# Changing a minibinder at the helical face of a bacterial glutaredoxin

The target is a bacterial protein of the glutaredoxin family, and the starting design is a 94-residue minibinder.

Target sequence: MTGSPHITFVTRDRCSICEDLHERVLAHTKRLGIDVVTVDVDTDPALLERYGHTVPVLLRADGTVLAAGRVSTPSLLVALVAAKRSNR

Starting design: SLNLSPAKRRMLQDLYAQVEEKKGEEKALEVLLYAIEQIDRIQRLKREGPLSEEAREEREREIERLAEFAAELVEDDPEERERKKRRYKRILAA

Predicted structure:
């Protein structure tokens, strides 16, 4: 991890929607040079309470939601570009 | 964050789908990223426009350039291409 802010991908095991979005998030964050940390919602009681019904969720460093659930590629890329620019 | 009107979001979605169908996913991603960056520039120039005639003129040029770029990618027929370009210009100018 760098000293720069990162985005957080909140996910869950045995969740096909989560797996699909995770693969695309990893590919596009690598393409855009964005640091991402992946967290299993079921390992953190606070995350489970807040996001247990909405995973997968992509979060900005300040905790705001960038994307959630089924996300089209255009919508995901808009969110990621916005996140990258906010981190400058 | 980057705030896009519903019309601009639909333009990006259509552009992605059309380029993906004709030229594949990798080209569609490249085009989409370019378009997002240019829309952001156009919106920044709008905020500067009341303060700068140069910013207003540059914004008009960037709108023209992006609209033409997008229309050329999605339409082969010259008349439909020109029609699409005019529609994109309205969306980008808003």
């Amino acid at each position: 991890m760098t000293g720069s802010p990162h985005i957080t991908f909140v996910t869950r095991d045995r969740c096909s929607i989560c797996e699909d979005l995770h693969e695309r998030v990893l590919a596009h964050t690598k393409r855009l040079g964005i640091d991402v940390v992946t967290v299993d919602v079921d390992t953190d009681p606070a995350l489970l309470e807040r996001y247990g019904h909405t995973v997968p969720v992509l979060l900005r460093a300040d905790g705001t939601v960038l994307a959630a659930g089924r996300v089209s590629t255009p919508s995901l890329l808009v969110a990621l570009v916005a996140a990258k620019r906010s981190n400058r | 964050s980057l705030n896009l009107s519903p019309a601009k979001r639909r333009m990006l979605q259509d552009l992605y789908a059309q380029v993906e169908e004709k030229k594949g996913e990798e080209k569609a991603l490249e085009v989409l990223l370019y378009a997002i960056e240019q829309i952001d520039r156009i919106q920044r120039l709008k905020r500067e426009g009341p303060l700068s005639e140069e910013a207003r003129e540059e914004r008009e040029r960037e709108i023209e350039r992006l609209a033409e770029f997008a229309a050329e990618l999605v339409e082969d027929d010259p008349e439909e291409r020109e029609r699409k370009k005019r529609r994109y210009k309205r969306i980008l100018a808003a």

All structures and binding outcomes here come from computational prediction, and none has been measured.

The binder sits against a mostly helical patch. Its L2 and L4, in the N-terminal loop, touch target A82 and V78 respectively. From helix 1, Q13 and Y16 meet target P74. Helix 2 lays L29, L32, L33 and I36 across a surface that includes target H28, L77, V78 and V81, flanked by salt bridges from binder E26 to target R31 and from binder D40 to target R85.

Every change is to the binder, and each mutant is built on and compared with the current lead, the best design so far. Both chains have an L32, so its owner is always named.

## The N-terminal loop and the two helices

The first mutant combines L2Y, L4F, L12A and L33I. L2 and L4 rest on target A82 and V78, L12 grazes V78, and L33 lies against target R31 and L77. Taken together, the changes worsen predicted binding. Neither aromatic ring finds a lasting contact, and I33 trades its partners for target L32. Poorer packing at either site could be responsible, and the starting design remains the lead.

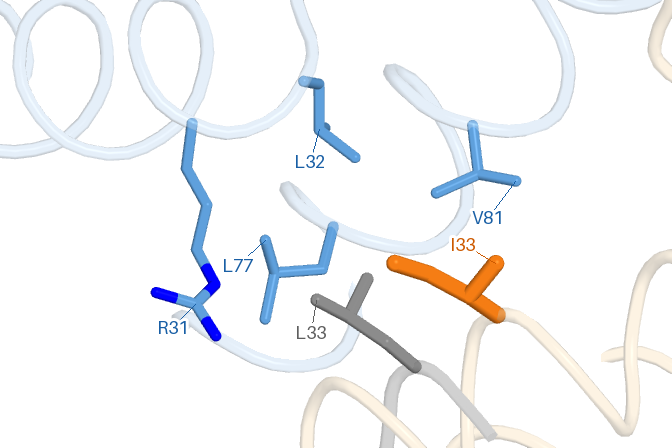
L33I beside target R31, L32, L77 and V81, with the old side chain gray, the new one orange and target residues blue. In every panel, a dashed line is a polar contact in that particular model; the description keeps to bonds found in a majority of the models.

Next come K8Q in helix 1 and Q43N in helix 2, where neither original residue keeps contact with the target. In this variant, the modelled interaction is greatly strengthened, and it becomes the lead. The new side chains also stay off the target, while L2 extends its reach to target V78 and V81. A better-seated loop may contribute, but the contacts do not show how either change produces the gain.

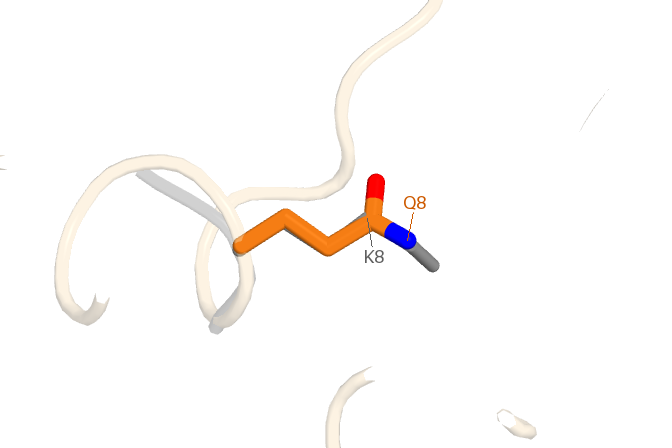
K8Q, with no target residue near enough to be drawn.

L2I, L29H, L32Y and L33T are made together. L2 covers target V78, V81 and A82, L29 meets target H28, binder L32 lies on target T73, P74 and L77, and L33 touches target L32 and L77. Predicted binding suffers badly, and the binder can no longer be placed reliably. Three more polar side chains on helix 2 probably spoil its hydrophobic face, though no single change can be blamed.

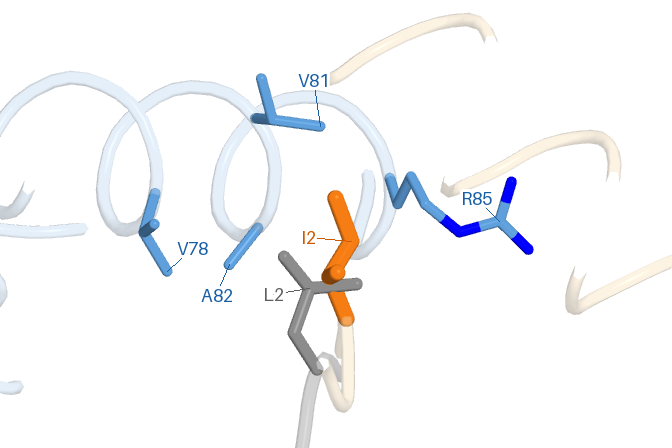
L2I with target V78, V81, A82 and R85.

L32F and I36K alter adjacent turns of helix 2, where binder L32 meets target T73, P74 and L77, and I36 covers target L77, V78 and V81. The pair is predicted to make binding much worse. The binder shifts, F32 lands on L77 and V78, K36 keeps only V81, and L2 comes away. New contacts from helix 1 do not compensate. A charge on this nonpolar patch is a likely cause, as is the ring's added bulk.

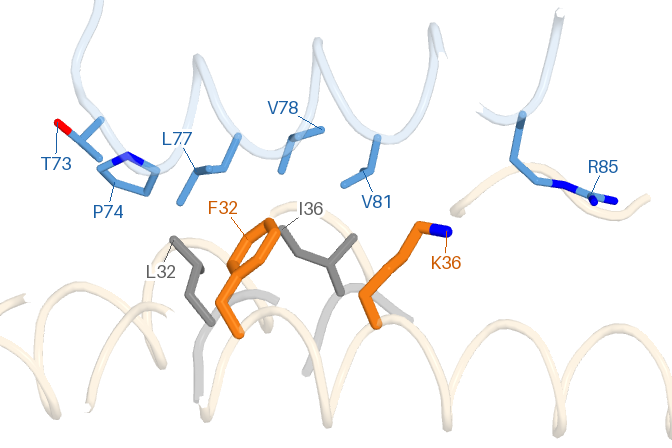
L32F and I36K among target T73, P74, L77, V78, V81 and R85.

## Around target P74 and along helix 2

Q13E changes a helix 1 residue that rests on target P74 and hydrogen-bonds to target S72. In the Q13E mutant, the computed interaction is strengthened, and the change is carried forward. E13 keeps both contacts and adds a hydrogen bond to target S75. A carboxylate can accept hydrogen bonds at both oxygens, which plausibly suits the paired serines better than an amide does.

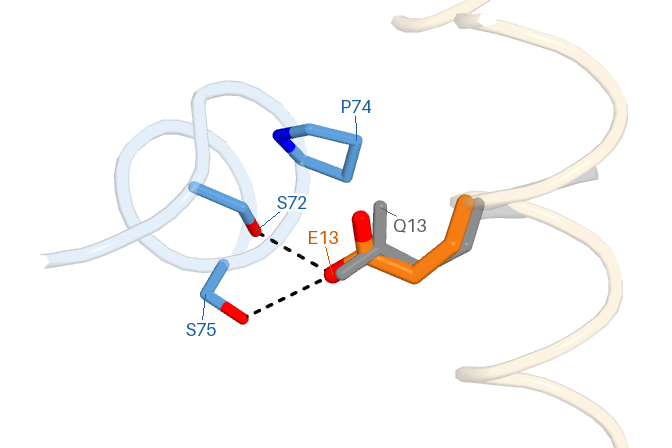
Q13E with target S72, P74 and S75.

Y34K replaces a helix 2 tyrosine that has no lasting contact with the target. Predicted binding is essentially unaffected. The lysine finds no partner either, which probably explains why such different chemistry is tolerated. The lead keeps Y34.

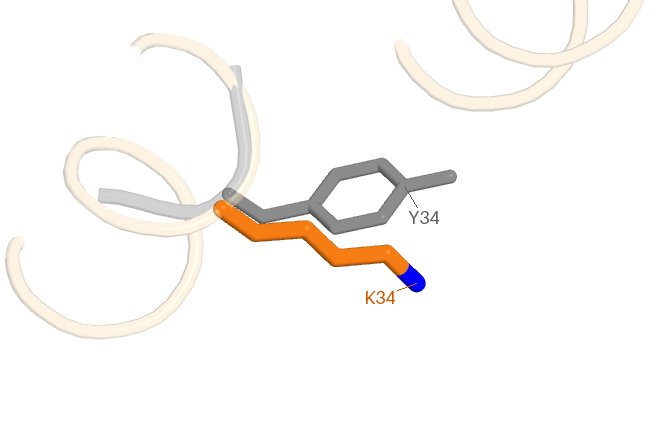
Y34K, with no target residue within drawing range.

The next mutant carries E13Y, Y16F, L32I and R44M. E13 bonds to target S72 and S75, Y16 and binder L32 share target T73 and P74, and R44 sits near the like charge of target R85. The modelled consequence is worse binding. Y13 lies against P74 and S75 without the hydrogen bonds, F16 keeps the tyrosine's contacts, and I32 retains only P74. M44 removes the charge pairing, but any benefit seems outweighed, perhaps by the lost serine bonds.

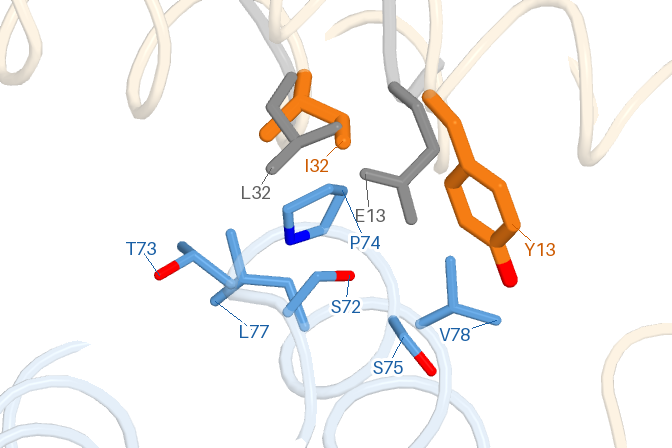
E13Y and L32I with target S72, T73, P74, S75, L77 and V78.

M11F, L29A, L32A and E37A follow. M11 is off the interface, L29 leans on target H28 and R31, binder L32 covers target T73, P74 and L77, and E37 skims target V81 and R85. The predicted interaction is strengthened, and all four changes enter the lead. A29 and A32 only brush the target, while F11 and A37 stay clear. L12 now reaches target P74, although L4 leaves V78. Smaller side chains may let the helices settle more comfortably, but the credit belongs to the group.

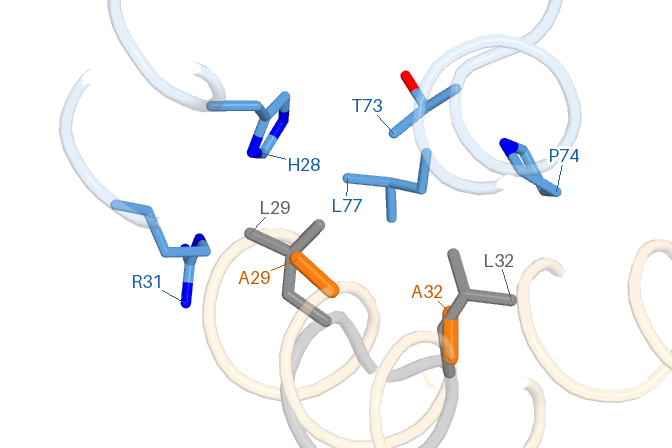
L29A and L32A facing target H28, R31, T73, P74 and L77.

## From target A82 across to R31

L2V shortens the loop residue lying over target V78, V81 and A82. Here, computed binding is about the same. Valine keeps those partners and also touches target R85, so a smaller hydrophobic side chain appears to serve equally well. The lead keeps L2.

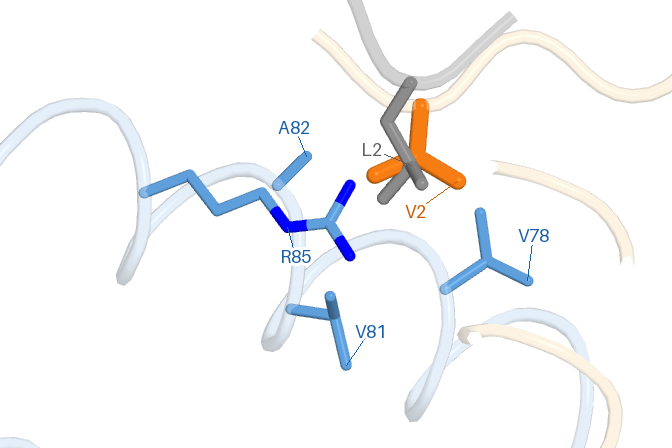
L2V with target V78, V81, A82 and R85.

L33Q puts an amide where leucine meets target R31, L32 and L77. Binding is predicted to worsen. Q33 holds only target L32, and the salt bridge from E26 to R31 disappears. Glutamine is probably too polar for a site formed by two leucines and an arginine's hydrocarbon stem.

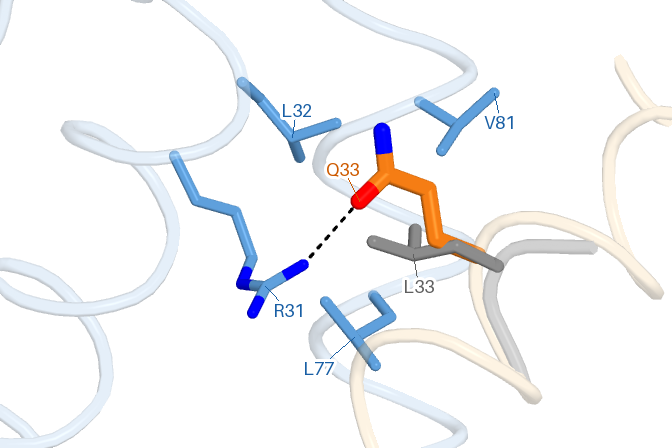
L33Q with target R31, L32, L77 and V81.

E13F and L33F replace the glutamate bonded to target S72 and S75 and the leucine set against target R31, L32 and L77. In this mutant, the modelled interaction is greatly weakened. F33 keeps the leucine's partners and adds target V81, but F13 cannot form the serine bonds, and L12 loses target P74. Those losses may dominate, or the larger ring at 33 may fit poorly despite touching more.

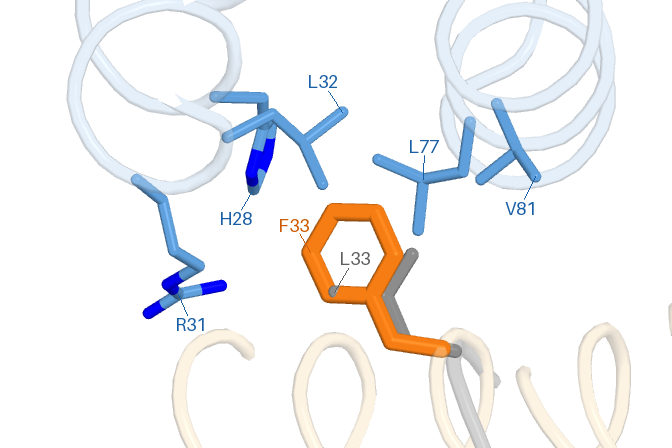
L33F with target H28, R31, L32, L77 and V81.

E26Q and R44K act at opposite ends of the helix 2 interface, where E26 forms a salt bridge with target R31 and R44 lies near target R85. Predicted binding is largely unaffected, and neither change is kept. Q26 merely grazes R31, and K44 preserves the like-charge pairing. The bridge seems to contribute little, perhaps because water competes for charges at the edge of an interface.

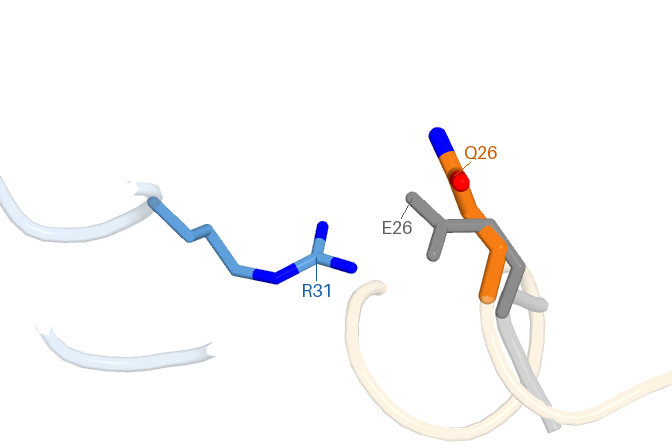
E26Q next to target R31.

L2A cuts the side chain covering target V78, V81 and A82 down to a methyl group. Binding is expected to hold. A2 keeps none of those contacts, which suggests that this loop position adds little to the current lead. L2 stays.

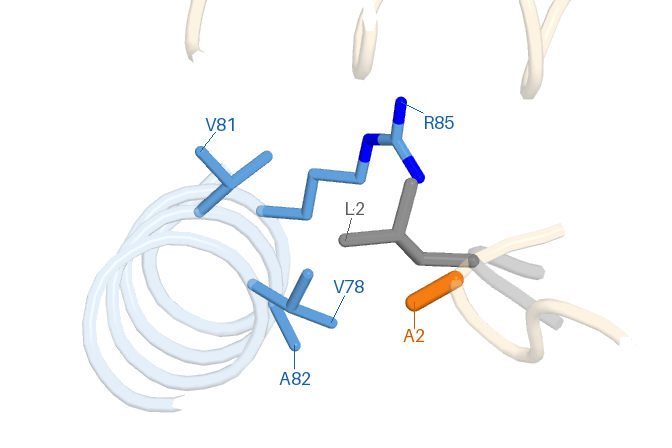
L2A with target V78, V81, A82 and R85.

## The face of helix 2

L2I is now paired with I36D. L2 lies on target V78, V81 and A82, and I36 on target L77, V78 and V81. The predicted interaction is severely weakened, with no dependable placement of the binder. Since position 2 tolerates valine and alanine, aspartate is the likelier cause: it would have to shed water against a surface with nothing to balance its charge.

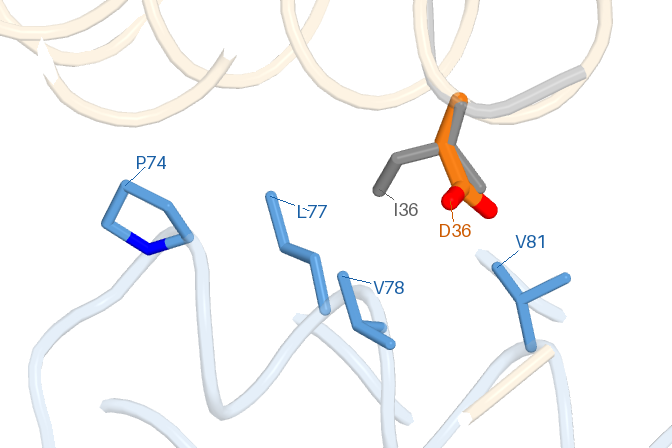
I36D, laid onto the earlier design's pose, with target P74, L77, V78 and V81.

A29L restores a leucine, and E30R reverses the neighbouring charge. A29 lightly touches target H28, R31 and L77, and E30 grazes R31. With these changes, computed binding suffers. L29 rests on H28, R30 finds no partner, and L33 loses R31. Added bulk or repulsion between the arginines could displace R31, and this mutant cannot separate the two.

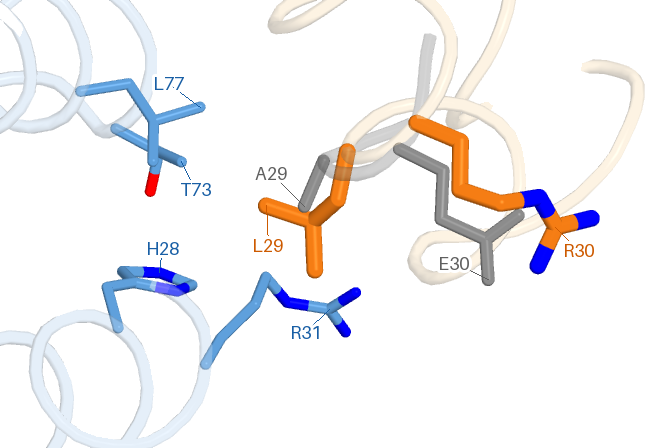
A29L and E30R with target H28, R31, T73 and L77.

L33S shrinks the side chain that sits against target R31, L32 and L77. The prediction is for worse binding. Serine only skims the two target leucines and no longer reaches R31. Together with L33Q, this suggests that the site needs hydrophobic bulk, which neither polar residue supplies.

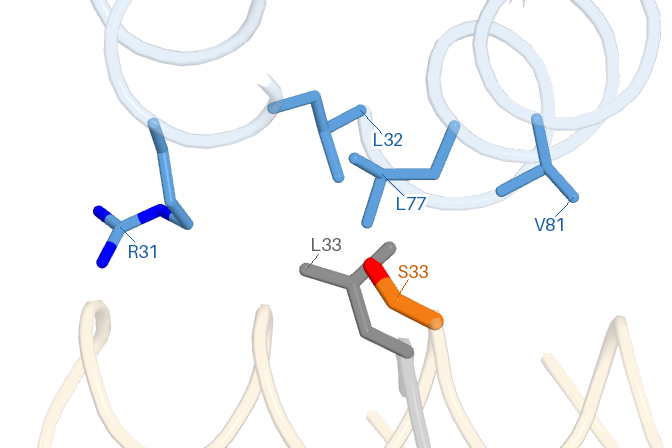
L33S with target R31, L32, L77 and V81.

E26D shortens the acid paired with target R31. In this variant, the modelled interaction is preserved. Aspartate still forms the salt bridge, consistent with a forgiving position at the rim. The lead keeps E26.

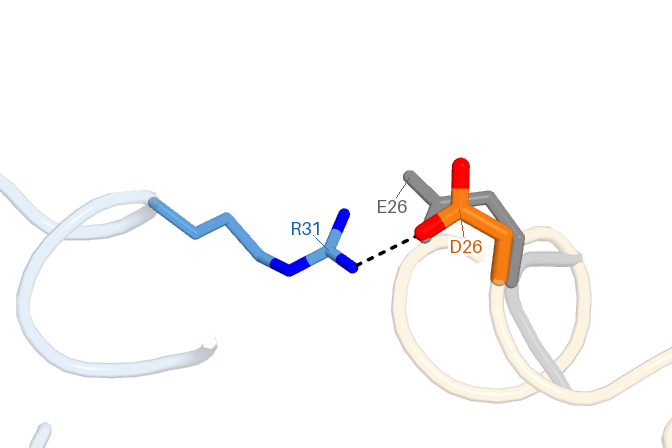
E26D next to target R31.

E13S, A29F, E30R and I36V are combined. E13 bonds to target S72 and S75, A29 and E30 both brush target R31, and I36 covers target L77, V78 and V81. Predicted binding suffers greatly. F29 spreads over target H28, R31, L32 and L77, and binder E25 gains a salt bridge to R31. However, S13 loses the hydrogen bonds, R30 has no partner, V36 keeps only V81, and L33 loses R31 and L77. The ring may crowd out L33 while the shortened side chains weaken two other anchors.

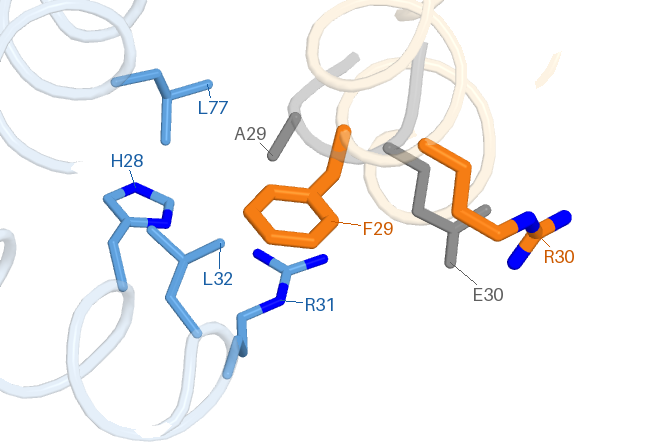
A29F and E30R with target H28, R31, L32 and L77.

## The complete interface

The best design overall carries K8Q, M11F, Q13E, L29A, L32A, E37A and Q43N. It is predicted to bind far better than the start, and its interface is modelled with confidence.

Final design: SLNLSPAQRRFLEDLYAQVEEKKGEEKAAEVALYAIAQIDRINRLKREGPLSEEAREEREREIERLAEFAAELVEDDPEERERKKRRYKRILAA

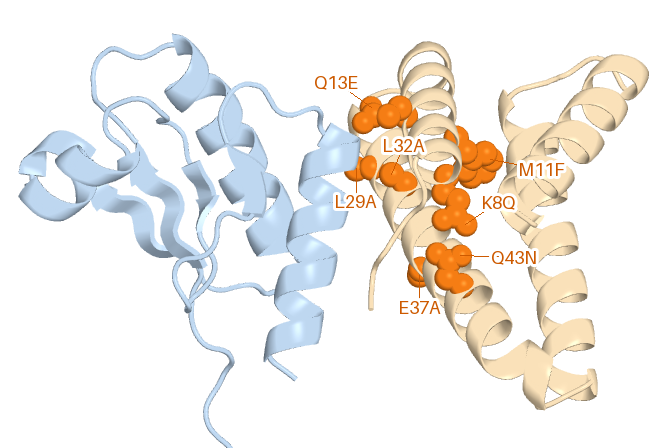
The whole final complex, with the target pale blue, the binder pale orange and side chains that differ from the start as orange spheres.

The predictions favor a hydrophobic centre on helix 2, with leucine at 33 against target R31, L32 and L77, and isoleucine at 36 over target L77, V78 and V81. They disfavor polar residues at 33 and, on evidence from combined changes, charges at 36. On helix 1, they favor glutamate at 13 for bonding to target S72 and S75, with L12 and Y16 around target P74. Every mutant that replaces E13 fares worse, though each carries other changes too.

Alanines at binder positions 29 and 32 are favored as part of a group, and arginine at 30 appears only in poorer mutants. D40 retains its salt bridge to target R85, but its importance is untested. Position 2 accepts smaller nonpolar residues, 26 accepts aspartate or glutamine, and 34 accepts lysine. Large rings that add contacts at 29 or 33 bring no predicted gain in the combinations tried, so the predictions favor preserving the fit of E13, L33 and I36 over adding bulk around them.